The target is a four helix bundle protein.

Target sequence: MPAVRSYRDLKVWQHAMDLTVVVYELTRSFPRDEQYGLTSQVRRSVVSVAANIAEGYGRSTKPAYLNFLRIAQGSLKETETHLILASRLSNCDEAVVTELLSQTDERGRMLRGLIVSLEAHTSH

Starting antibody Fv, with VH and VL each numbered sequentially: VH: QVQLVQSGAEVKKPGASVKVSCKAFGYTYTGLRAHWVRQAPGQGLEWVGWIIPGNGNTNYAQKFQGRVTMTRDTSISTAYMELSRLRSDDTAVYYCARPRPFSWAAAIWGQGTMVTVSS VL: DIQMTQSPSSVSASVGDRVTIACRASESIDGGLNWYQQRPGKAPQLLIYAADKLQSGVPSRFSGSGSGTDFTLTINSLQPEDFATYYCQQYYDYDWTFGGGTKLEIK

Every structure and every change in binding described here comes from computation, not from measurement.

## Candidate 1: VL D93L

Problem: VL D93, in CDR-L3, lies against target K11. What does the mutation D93L do?

Solution: Computed binding goes down sharply, and no reliable pose emerges. Leucine may suit this spot poorly because it offers no negative charge to the nearby lysine.

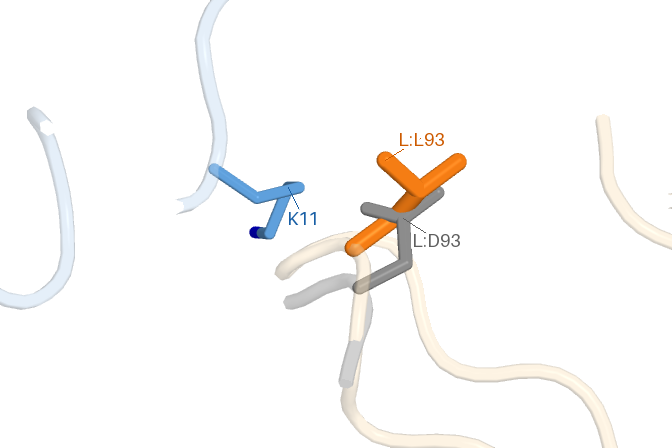
VL D93L beside target K11, with the old side chain in gray, the new one in orange and the target's residues in blue. Each close-up shows one of several predicted models, with close polar atoms joined by dashes; some don't hold up in repeat predictions, and the text doesn't count them.

## Candidate 2: VL Y94D

Problem: In CDR-L3, VL Y94 rests on target Q14, H15 and D18 and hydrogen-bonds to D18. How does Y94D fare?

Solution: It is far inferior by the score, and its placement is uncertain. Aspartate removes the broad ring and probably repels target D18.

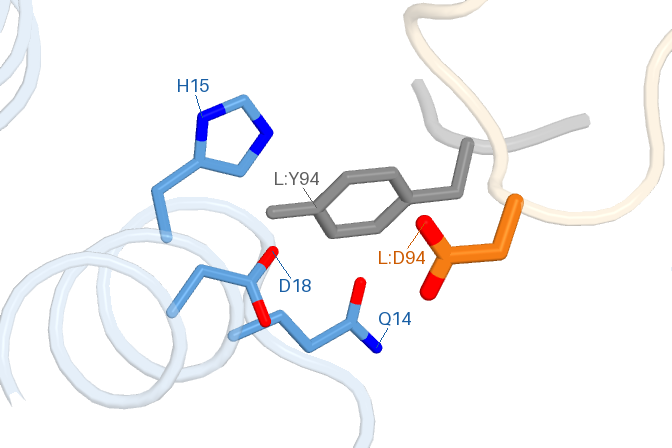
VL Y94D with target Q14, H15 and D18.

## Candidate 3: VH R33Y

Problem: VH R33, in CDR-H1, forms a salt bridge with target D18. What follows from R33Y?

Solution: The mutation is predicted to be strongly deleterious, leaving no dependable model of the complex. Tyrosine can donate a hydrogen bond but lacks the positive charge that D18 seems to need.

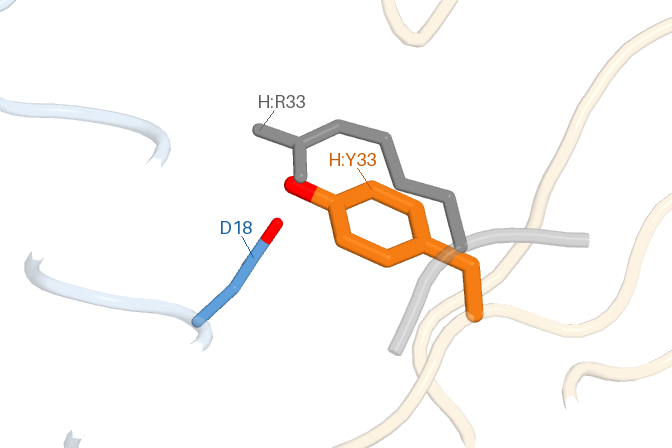
VH R33Y next to target D18.

## Candidate 4: VH R33S

Problem: VH R33S puts a small polar residue in place of the same arginine that pairs with target D18. What is the effect?

Solution: Computed binding again falls steeply, with no clear pose. Since a large and a small replacement fare alike, the lost salt bridge is a likelier cause than size.

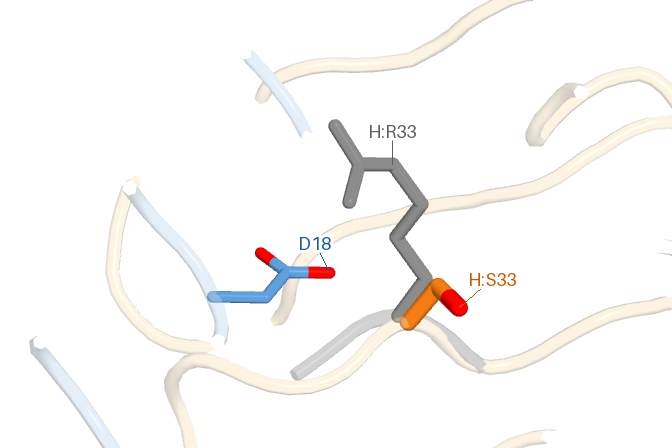
VH R33S, laid onto the earlier design's pose, near target D18.

## Candidate 5: VL D93E

Problem: VL D93E lengthens the acidic side chain lying against target K11 by one carbon. How does it compare with the running best?

Solution: By the score it is far inferior, and its contacts cannot be assigned. Charge alone is evidently not enough. Both glutamate and leucine are bulkier than aspartate, so a compact fit in CDR-L3 may matter.

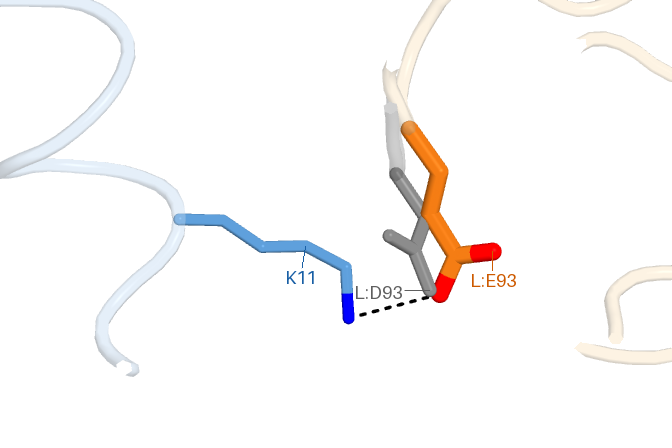
VL D93E alongside target K11.

## Candidate 6: VL Y92W

Problem: VL Y92, in CDR-L3, contacts target K11 and M110 and makes a backbone hydrogen bond to H15. What happens with Y92W?

Solution: Computed binding goes up, and this candidate becomes the running best. Tryptophan keeps the backbone bond and the M110 contact, though it no longer packs against K11. Its larger ring plausibly covers the nonpolar methionine better.

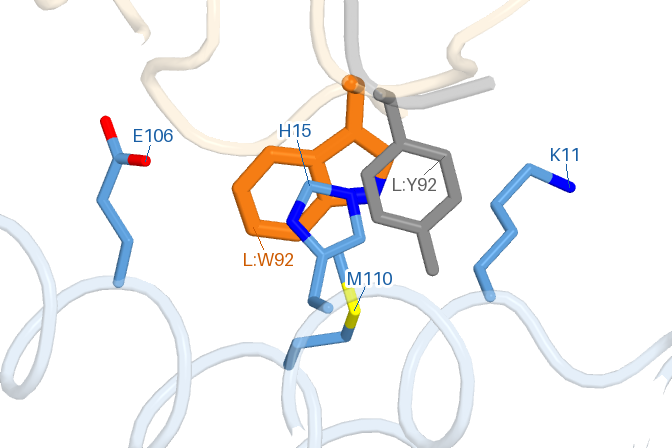
VL Y92W among target K11, H15, E106 and M110.

## Candidate 7: VL D30N

Problem: VL D30, in CDR-L1, sits against target R109 and forms a salt bridge with it. Which way does D30N move the prediction?

Solution: Computed binding drops a long way, and no trustworthy pose is found. Asparagine has nearly the shape of aspartate, which points to the missing charge as the cause.

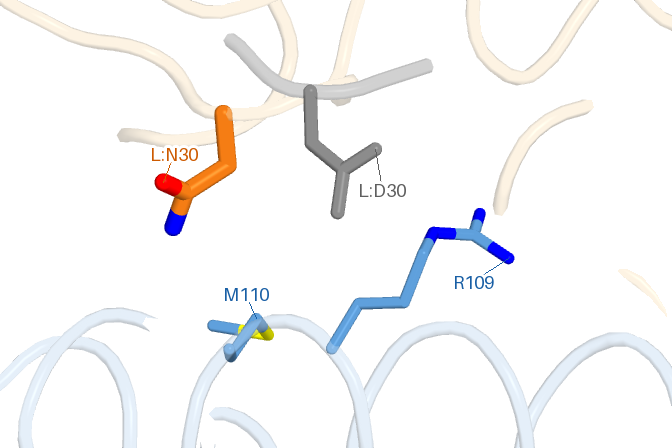
VL D30N with target R109 and M110.

## Candidate 8: VL K53H

Problem: In CDR-L2, VL K53 only grazes target S102. What does K53H bring?

Solution: It is predicted to be deleterious. Histidine also just brushes S102. Elsewhere VL W92 gains packing with target K11, while VH L32 loses it with target V22 and VL Y91 with target E106. A small shift across the interface may be responsible.

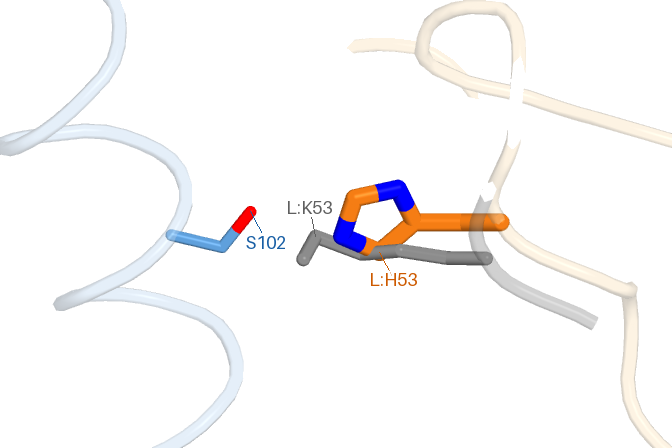
VL K53H near target S102.

## Candidate 9: VH W104S

Problem: VH W104, in CDR-H3, spreads over target D18, L19, V22, Q103 and R107. How does W104S turn out?

Solution: The mutation is predicted to be roughly neutral and is not carried forward. Serine scarcely reaches Q103 and R107. VL D30 loses its salt bridge to target R109, and VL W92 picks up target K11. The contacts do not explain why so much lost packing costs so little.

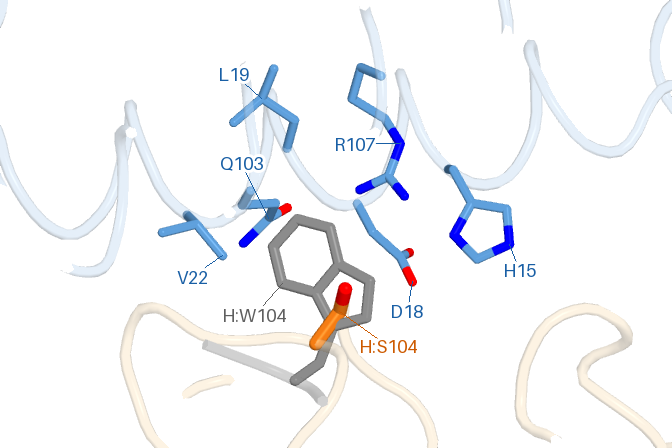
VH W104S with target H15, D18, L19, V22, Q103 and R107.

## Candidate 10: VL A50N

Problem: VL A50, in CDR-L2, makes marginal contact with target E106. What is the result of A50N?

Solution: This candidate is inferior by the score. Asparagine skims target E106 and R109, and VL W92 meets target K11. Possibly the amide gives up some contact with water without earning a hydrogen bond in return.

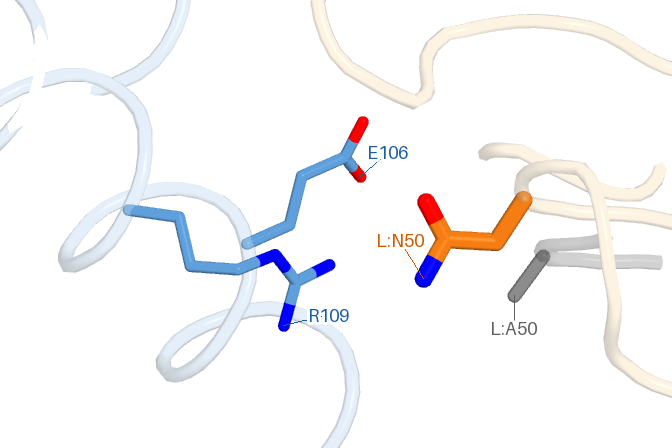
VL A50N beside target E106 and R109.

## Candidate 11: VH W104H

Problem: VH W104H substitutes a smaller, more polar ring for the tryptophan covering target D18, L19, V22, Q103 and R107. How does computed binding respond?

Solution: It goes down. Histidine lies against D18 and Q103 and hydrogen-bonds to Q103, while VL W92 reaches target K11. Lost packing alone cannot account for this, because serine is tolerated. A polar ring may sit awkwardly near the nonpolar target residues L19 and V22.

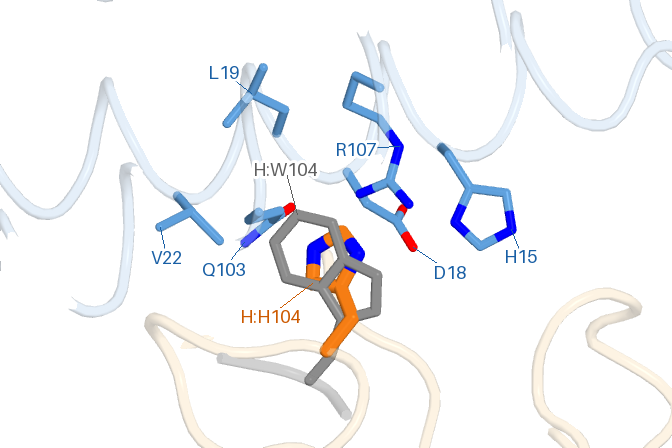
VH W104H among target H15, D18, L19, V22, Q103 and R107.

## Candidate 12: VH A105T

Problem: VH A105, in CDR-H3, lightly touches target Q103. What does A105T change?

Solution: The mutation is predicted to be beneficial and joins VL Y92W in the running best. Threonine hydrogen-bonds to Q103, and VL W92 settles against target K11. That K11 contact also appears in inferior candidates, so the new hydrogen bond is the likelier source of the gain.

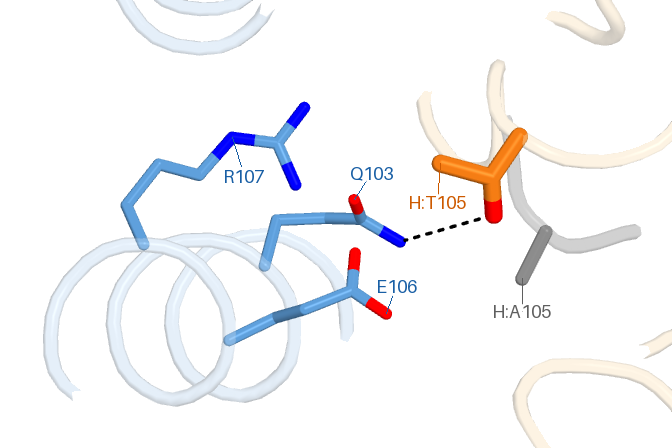
VH A105T with target Q103, E106 and R107.

## Candidate 13: VH R33N

Problem: VH R33N places an amide where arginine forms its salt bridge to target D18. How does this rank against the running best?

Solution: It is far inferior by the score, and the binding geometry is unresolved. Tyrosine, serine and asparagine all lack a positive charge, which strengthens the case for the ion pair.

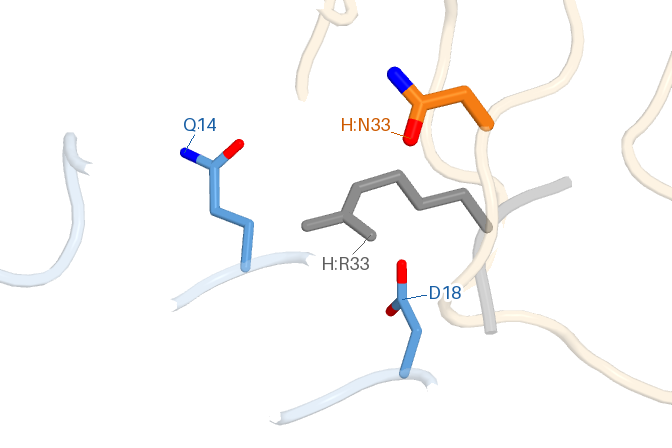
VH R33N near target Q14 and D18.

## Candidate 14: VL G32R

Problem: VL G32, in CDR-L1, is just within reach of target E106. What comes of G32R?

Solution: The prediction is strongly deleterious, with no credible pose. Although arginine could in principle pair with E106, it may not fit where glycine sits, and target R107 and R109 could repel it.

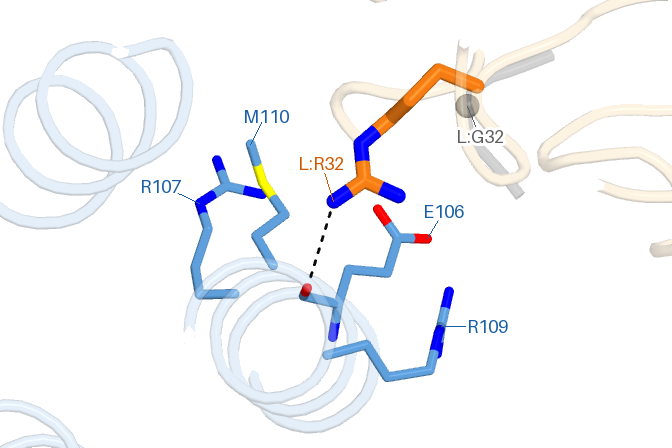
VL G32R with target E106, R107, R109 and M110.

## Candidate 15: VH S103G

Problem: In CDR-H3, VH S103 has only a glancing contact with target E99. How does S103G perform?

Solution: Computed binding goes down by a wide margin. Glycine makes faint contact with target E99 and Q103, which does not explain the drop. One possibility is that it loosens the loop that presents VH F102 and T105.

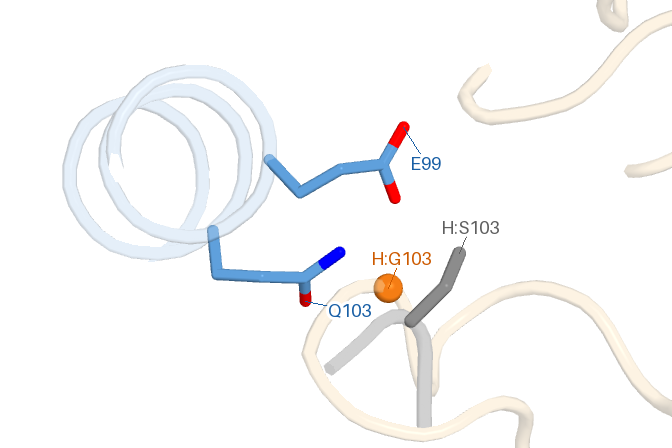
VH S103G beside target E99 and Q103.

## Candidate 16: VH G31Q

Problem: VH G31, in CDR-H1, hardly touches target V21. What is the effect of G31Q?

Solution: The candidate is far inferior by the score, even though glutamine now packs against V21. The cause is not visible in the contacts. The loop may need a backbone shape that glycine adopts more easily.

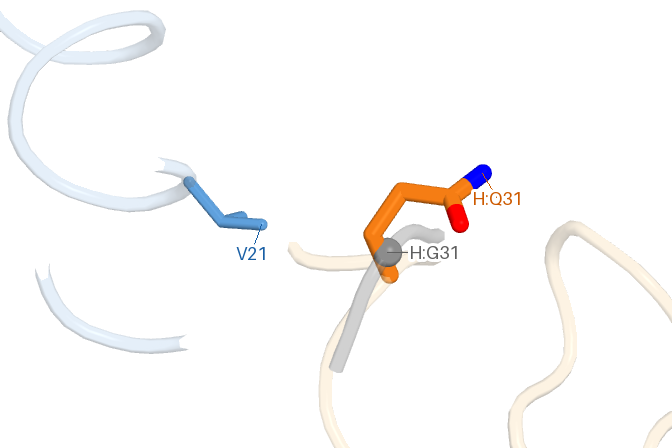
VH G31Q next to target V21.

## Candidate 17: VL Y49R

Problem: VL Y49, a framework residue, leans on target E99. What does Y49R do?

Solution: Computed binding goes up, and the mutation is kept. Arginine forms salt bridges with target E99 and E106 and a hydrogen bond to S102. VH S103 now packs against and hydrogen-bonds to target E99, while VL Y91 loses its packing with target E106. A positive charge probably suits this acidic patch better than a neutral ring does.

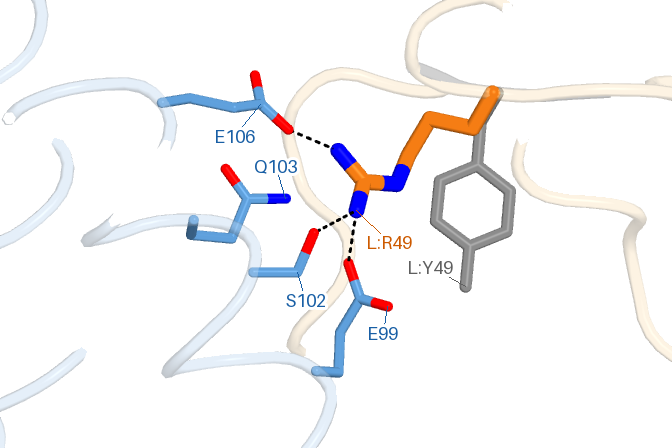
VL Y49R with target E99, S102, Q103 and E106.

## The overall best and what the target favors

The best design carries VL Y92W, VH A105T and VL Y49R. It is far superior to the start by the score, and its interface is modelled with confidence.

Final sequence: VH: QVQLVQSGAEVKKPGASVKVSCKAFGYTYTGLRAHWVRQAPGQGLEWVGWIIPGNGNTNYAQKFQGRVTMTRDTSISTAYMELSRLRSDDTAVYYCARPRPFSWTAAIWGQGTMVTVSS VL: DIQMTQSPSSVSASVGDRVTIACRASESIDGGLNWYQQRPGKAPQLLIRAADKLQSGVPSRFSGSGSGTDFTLTINSLQPEDFATYYCQQYWDYDWTFGGGTKLEIK

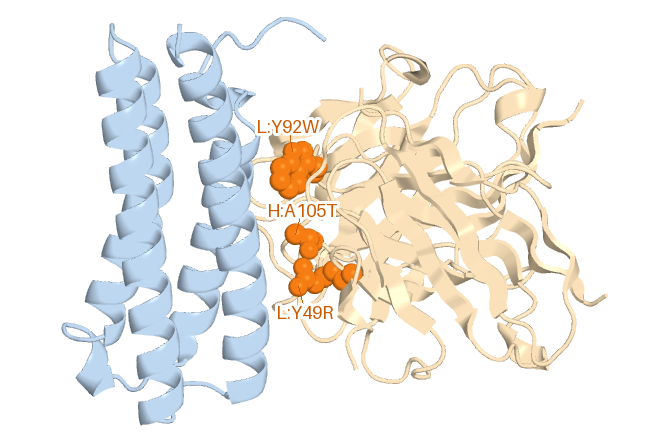
The whole final complex, with the target in pale blue, the binder in pale orange and the side chains that differ from the start as orange spheres.

The predictions favor a binder that matches the charges along the target's helices: arginine at VH 33 for target D18, aspartate at VL 30 for target R109, and arginine at VL 49 for target E99 and E106. They also favor tryptophan at VL 92 over target M110, tyrosine at VL 94 across target Q14, H15 and D18, and a compact aspartate between them by target K11. In CDR-H3, the small hydroxyl side chains of VH S103 and T105 suit target E99 and Q103.

VH Y29, L32 and F102 supply further modelled packing, though no mutation tests them. VH W104 covers a broad patch, yet serine does about as well there, whereas histidine does worse.

The predictions argue against neutralizing VH R33 or VL D30, placing an acid at VL 94, or enlarging VL D93. They also disfavor long side chains at VH G31 and VL G32, glycine at VH 103, asparagine at VL 50 and histidine at VL 53, so a position that makes little contact with the target is not necessarily free to change.